The target was collectin subfamily member 10 from Ovalentaria, possibly a single domain of the protein. Its binding site ran along a helical stretch rich in valine and leucine, against which an 83-residue minibinder laid its two helices.

Target sequence: MLYCVCTMCDCGRYRKVVGQLDISVGKLGNAVKFVKNVVLGLRETEERYYLLVKEPKRFREALMNCKLRGGTLAMPKSTNTNRLMADYVSQAGLTRVYIGVQTQTKDVVKEELQPNTNSSCVELLSTGTWAHVECEATMFFICEFPKIKIVLKLSKIGFPLLISFSFYS

Starting binder: SSEELEELEKEVKSLQRKSDREFEDFEEFMNDYMEELAEEAKKTGSKALAAKLKAAKKHMAEIKALKAKVDRLVKKFNELKAQ

In silico complex, binder last:
Amino acid sequence: MLYCVCTMCDCGRYRKVVGQLDISVGKLGNAVKFVKNVVLGLRETEERYYLLVKEPKRFREALMNCKLRGGTLAMPKSTNTNRLMADYVSQAGLTRVYIGVQTQTKDVVKEELQPNTNSSCVELLSTGTWAHVECEATMFFICEFPKIKIVLKLSKIGFPLLISFSFYS
Amino acid sequence: SSEELEELEKEVKSLQRKSDREFEDFEEFMNDYMEELAEEAKKTGSKALAAKLKAAKKHMAEIKALKAKVDRLVKKFNELKAQ
Repeated sequence: MLYCVCTMCDCGRYRKVVGQLDISVGKLGNAVKFVKNVVLGLRETEERYYLLVKEPKRFREALMNCKLRGGTLAMPKSTNTNRLMADYVSQAGLTRVYIGVQTQTKDVVKEELQPNTNSSCVELLSTGTWAHVECEATMFFICEFPKIKIVLKLSKIGFPLLISFSFYS
Repeated sequence: SSEELEELEKEVKSLQRKSDREFEDFEEFMNDYMEELAEEAKKTGSKALAAKLKAAKKHMAEIKALKAKVDRLVKKFNELKAQ
């Protein structure tokens, strides 16, 4: 027993196990990434998940769809998030999606005059540019979710109808 | 594809089993090693043996942390797959 102790003194056994566990961590990380990005079709930042919903809706219906999923229409708040979302649109074979844009108080006065019939909604183009669009237009959209709730929110969509796979792929 | 996911599931299960075996073997060896070090250090008052025991405990803690990370990633894979 004590002479086996000297073998451990050079840390060879420790190094072997660490090395093997590190390799396993790397491979499992790739497996998790594959399920997120390829199987579920999700995209992510550090704080949020994004789901492109391939069912075209008018703006209010798109917003409600995201809310029923436990999220909201995605709003890019940084250059990095905007690029991620634009790339996501392009990777999905699309040119445009609705995003959730709130106008300021002065703009809201005009928006509030026409909240139900407003033609001043915003789309994100695959190029990363924002453009105005009529809110009655039907188009695809991106929902955003807090990361710690993504699994619960997907299950809380929870229709016994098993909402179409197109939402998840 | 569903074929790619199925192969990945096999790989995840294989990685889990391999890491379980490697961890269990290491833990058994280290528990015996640390027990012998502790007895001899107490018996002799050797500061060198006490330092080796401290290092062994640190190595065990590091392996436990890595193994816990493996387990969390396997759990995460299974949770996402179930969606």

All structures and effects here were computed, so each verdict reflects a prediction and not a laboratory measurement. Each round mutated the baseline, the best design up to that point, and was compared with it.

Round 1 made K76L and E79Y in the binder's second helix. K76 had rested on target V32, while E79 had no stable partner. The result was a better predicted binder and became the baseline. L76 stayed on V32, Y79 only grazed target G70 and F145, and the binder shifted, taking its L80 off target V35 and L40. Leucine may have suited the valine better than lysine did, but the paired mutations and the shift left the cause uncertain.

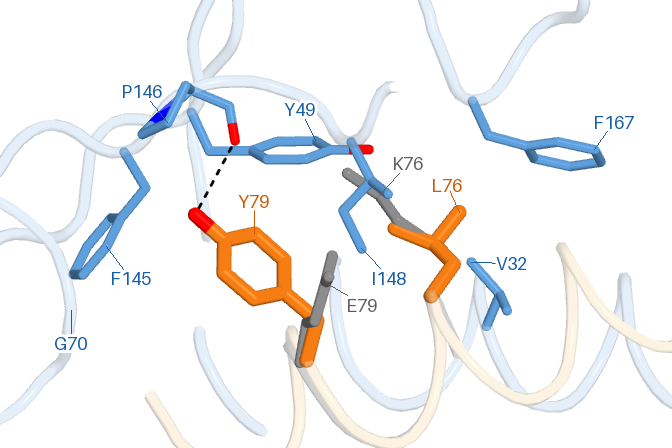
K76L and E79Y near target V32, G70 and F145, with the old binder overlaid on the new pose, old side chains in gray, new ones in orange and target residues in blue. Each close-up shows one of several predicted models, with close polar atoms joined by dashes; the discussion ignores those that don't recur across predictions.

Round 2 tried E36L in the first helix and K52Y in the second, where neither original residue held a lasting contact in the baseline. Predicted binding was essentially unchanged, and the pair was dropped. Y52 reached target V5, but L36 found no partner, so the added hydrophobic surface seemed to offer little.

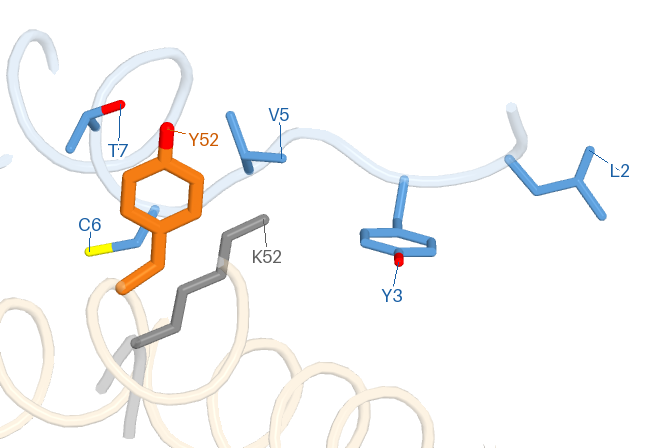
K52Y beside target L2, Y3 and V5.

Round 3 introduced R72H alone, replacing a second-helix arginine that lay against target F165. This gave a better predicted binder, which was carried forward. H72 packed against target I148 and I150. A compact, mostly neutral ring probably suited these hydrophobic side chains better than a long, charged arginine.

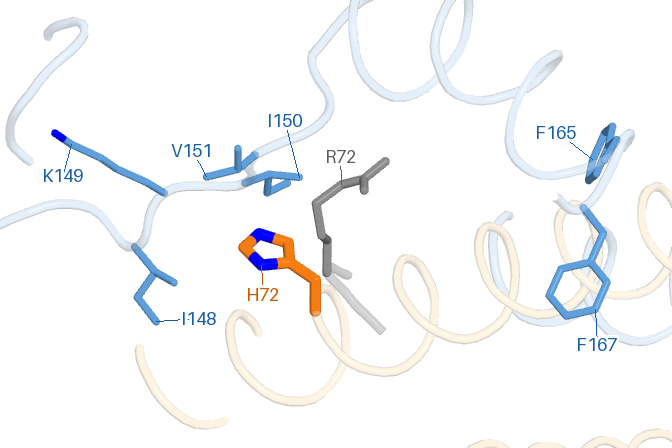
R72H among target I148, I150 and F165.

Round 4 combined H59D and L76E in the second helix. H59 had touched target C6 and Y14, and L76 had touched V32. The double mutant was again a better predicted binder and took over as the baseline. D59 kept Y14, while E76 kept V32 and added a hydrogen bond to target Y49. Glutamate can pack with its carbon stem while accepting a hydrogen bond at its tip, which may have helped. However, the first helix also gained contacts with target K16, Q20 and S24, and neither mutation was tested alone.

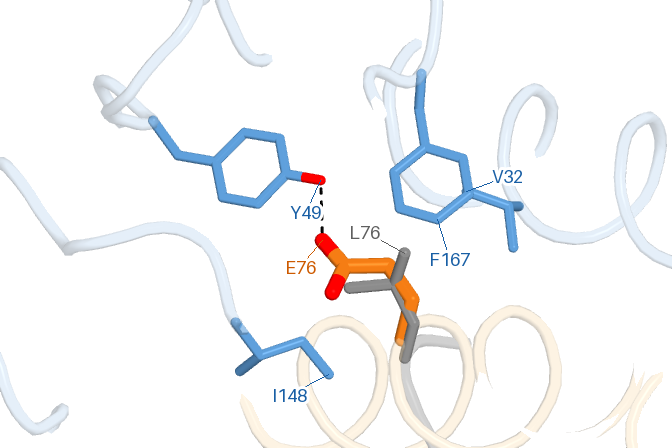
L76E with target V32 and Y49.

Round 5 placed large aromatics in the second helix with H72W and L80Y. By then H72 touched target I148, K149, I150 and F165, and L80 touched K36, L40 and Y49. The variant was a poorer predicted binder and was discarded. Y80 reached more of the target, including V32, V35 and L42, but W72 retained only I148. Hydrogen bonds from binder E76 to target Y49 and from binder Y79 to the backbone of target P146 also disappeared. The extra bulk may have disturbed a close fit.

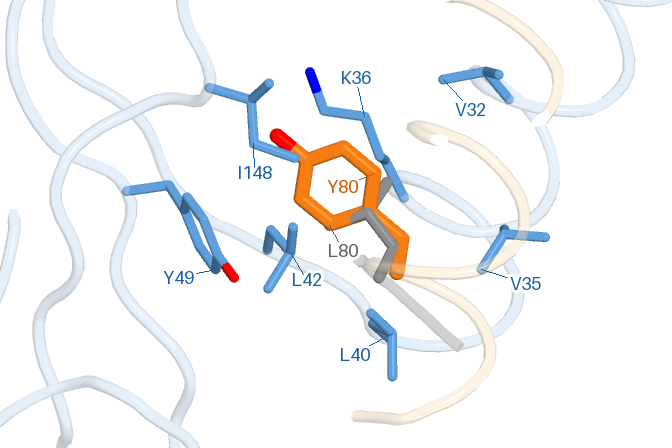
L80Y among target V35, K36, L40, L42 and Y49.

Round 6 paired I63T with H72K. Binder I63 had packed against target Y14 and V17, and H72 against the patch around I148. This, too, made a poorer predicted binder, so the baseline stood. T63 merely brushed the target helix, K72 held only I150, and first-helix contacts with target K16, Q20 and S24 were lost. Either the smaller, polar threonine or the flexible, charged lysine could have loosened the packing.

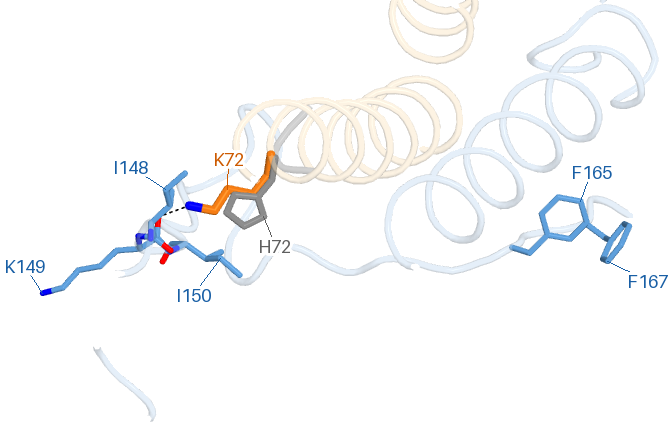
H72K near target I148, K149, I150 and F165.

Round 7 tested E4T near the start of the first helix, where the glutamate leaned on target F34. The mutant was neither a better nor a poorer predicted binder and was set aside. T4 touched the same ring, suggesting that this contact did not need a negative charge.

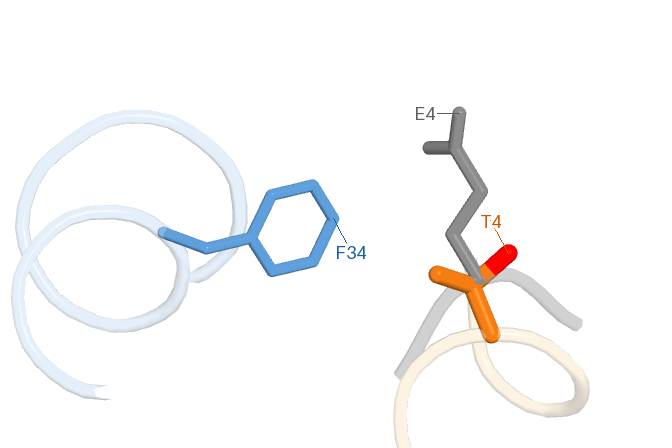
E4T next to target F34.

Round 8 made S19D at a first-helix serine that hydrogen-bonded to target S24. Predicted binding stayed level, and the serine was retained. D19 bonded to both target Q20 and S24 and touched L21, but binder E22 lost its packing on K16 and V17. The gains and losses may have cancelled.

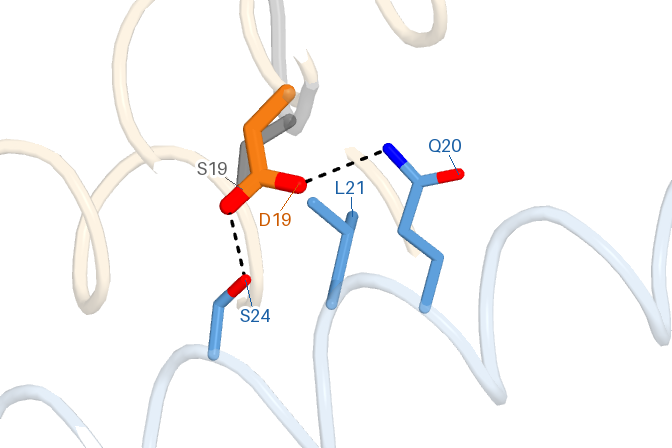
S19D with target Q20, L21 and S24.

Round 9 brought together E62L and Y79Q in the second helix. E62 had touched target L2, while Y79 had packed against Y49 and I148 and hydrogen-bonded to the backbone of P146. A poorer predicted binder resulted, and both mutations were rejected. L62 touched target F159 instead, and Q79 kept only I148. Losing tyrosine's broad ring and its hydrogen bond was a plausible cause, though E62L could have contributed.

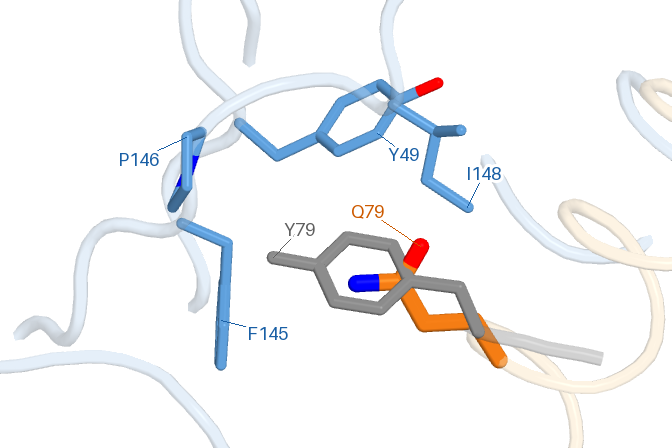
Y79Q near target Y49, P146 and I148.

Round 10 shortened a first-helix side chain with E22D. The glutamate had packed against target K16, V17 and Q20 and formed a salt bridge with K16. The mutant was a comparable predicted binder and was not adopted. D22 lost the bridge and scarcely reached Q20, while binder I63 and L66 picked up target V18. The salt bridge appeared dispensable, perhaps because water competes well for exposed charges.

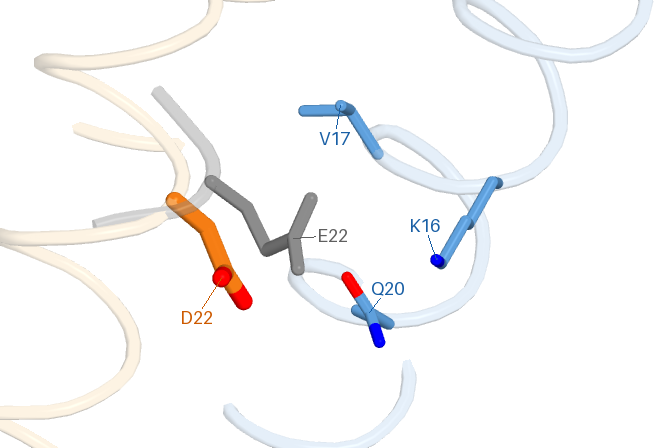
E22D beside target K16, V17 and Q20.

Round 11 tried F29M, where the first-helix phenylalanine lay against target R13. Predicted binding hardly moved, leaving the baseline in place. M29 also lay against R13, so a flexible nonpolar chain apparently served as well as an aromatic ring.

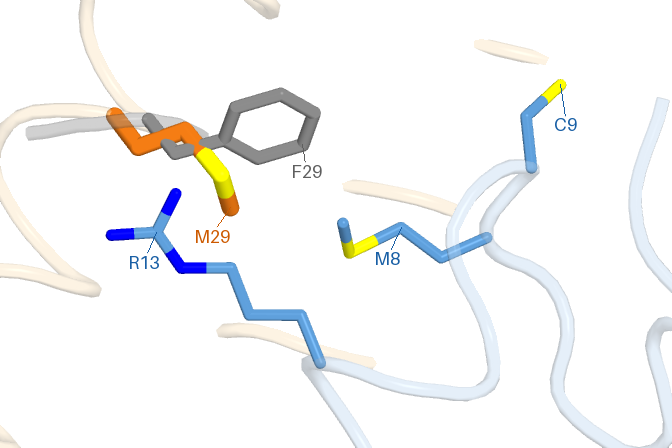
F29M near target M8, C9 and R13.

Round 12 made E22I and Y33R in the first helix. E22 had its salt bridge to target K16, while Y33 packed against target M8 and C9 and hydrogen-bonded to the M8 backbone. The pair yielded an equivalent predicted binder and was not kept. I22 still touched target V17 and Q20, but R33 had no consistent contact. As with E22D, losing the bridge carried no evident cost, and the tyrosine's contacts also seemed expendable.

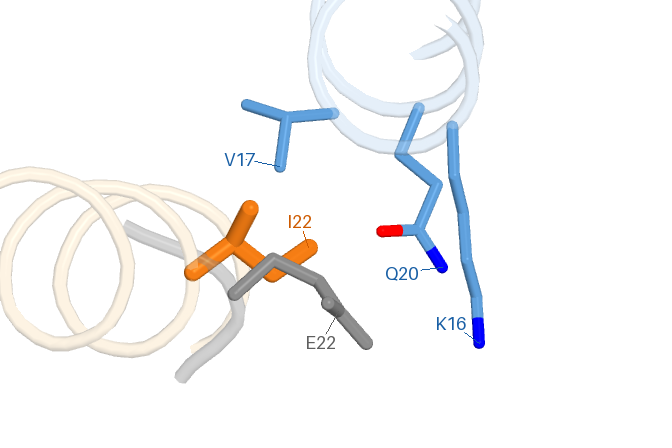
E22I with target K16, V17 and Q20.

Round 13 combined K75F and L80V late in the second helix. K75 had only skimmed target I148, while L80 sat against K36, L40 and Y49. Predicted binding was about the same, and the baseline remained. F75 packed against target I148 and F167, and V80 traded L40 for V35 and L42. The contacts did not explain why this added hydrophobic packing brought no benefit.

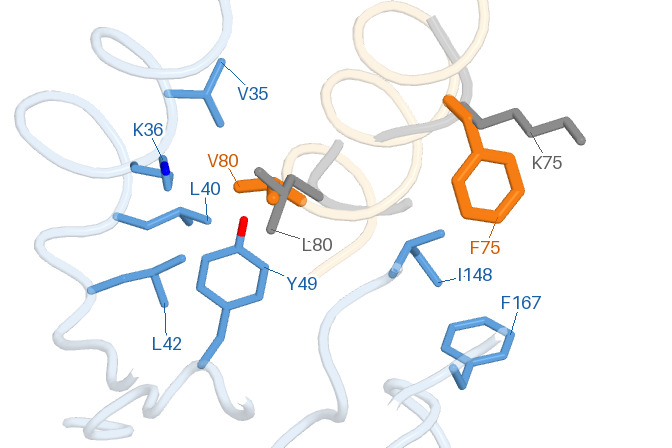
L80V and K75F among target V35, K36, L42, Y49, I148 and F167.

Round 14 introduced K69W and H72I. Binder K69 had packed against target V25 and F165, and H72 against I148, K149, I150 and F165. The design was a far poorer predicted binder and was abandoned. W69 kept V25 and reached target I150 and L152, while I72 held only I150, and neither touched F165. The tryptophan may have crowded the patch, or the branched isoleucine may have fitted it less well than a flat histidine.

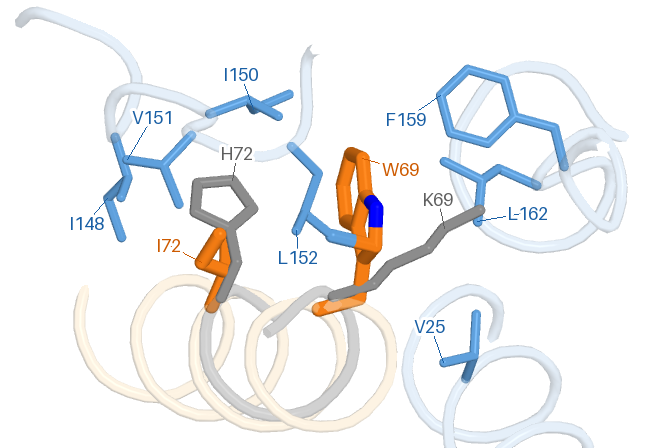
H72I and K69W near target V25, I148, I150 and L152.

Round 15 made L8M and L15M in the first helix. L8 had packed against target A31 and F34, and L15 against S24, K27 and L28. The outcome was a similar predicted binder, which did not replace the baseline. The methionines preserved those contacts, M15 added a backbone hydrogen bond to S24, and binder E11 formed a salt bridge with K27. Either nonpolar side chain seemed adequate at these positions.

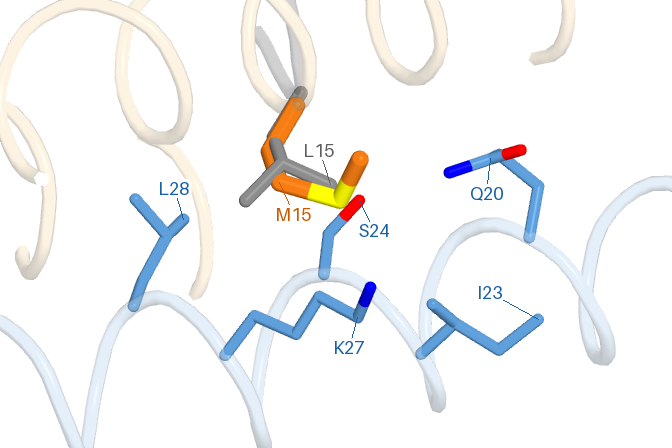
L15M against target S24, K27 and L28.

The best design overall was the one from round 4, carrying H59D, R72H, K76E and E79Y. It was a far better predicted binder than the starting design, and its interface was modelled with confidence.

Final binder: SSEELEELEKEVKSLQRKSDREFEDFEEFMNDYMEELAEEAKKTGSKALAAKLKAAKKDMAEIKALKAKVDHLVKEFNYLKAQ

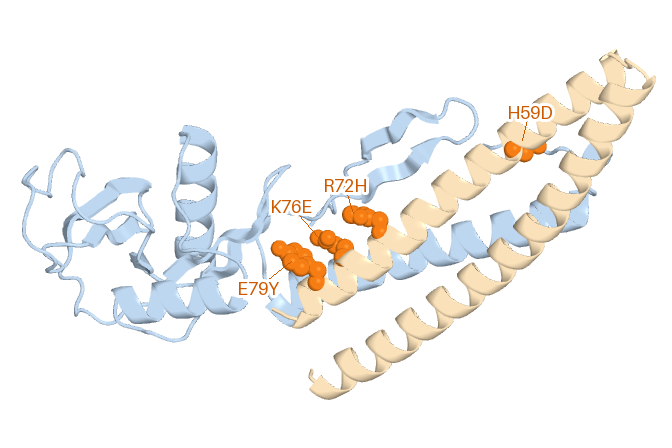
The final complex, with the target in pale blue, the binder in pale orange and side chains that differ from the start as orange spheres.

The predictions favored a binder that covered the target's long helix with largely nonpolar side chains, here L8, V12, L15, F26, I63, L66, V70, L73 and F77, although most of these were never varied. The gains centered on the later part of the binder's second helix. Histidine at 72, against target I148 and I150, had the clearest support, since it helped as a single mutation and every design replacing it fared worse, albeit always with a second change. Paired mutations also pointed to glutamate at 76, hydrogen-bonding to target Y49, and tyrosine at 79, packing on Y49 and I148 and bonding to the P146 backbone. A medium or small aliphatic residue sufficed at 80.

The predictions disfavored designs with bulky aromatics at binder positions 69, 72 or 80, threonine at 63, or leucine at 62 together with glutamine at 79, though none of these changes was isolated. First-helix substitutions made little difference, and neither added hydrophobic surface nor an added polar contact was enough in itself to make a better predicted binder.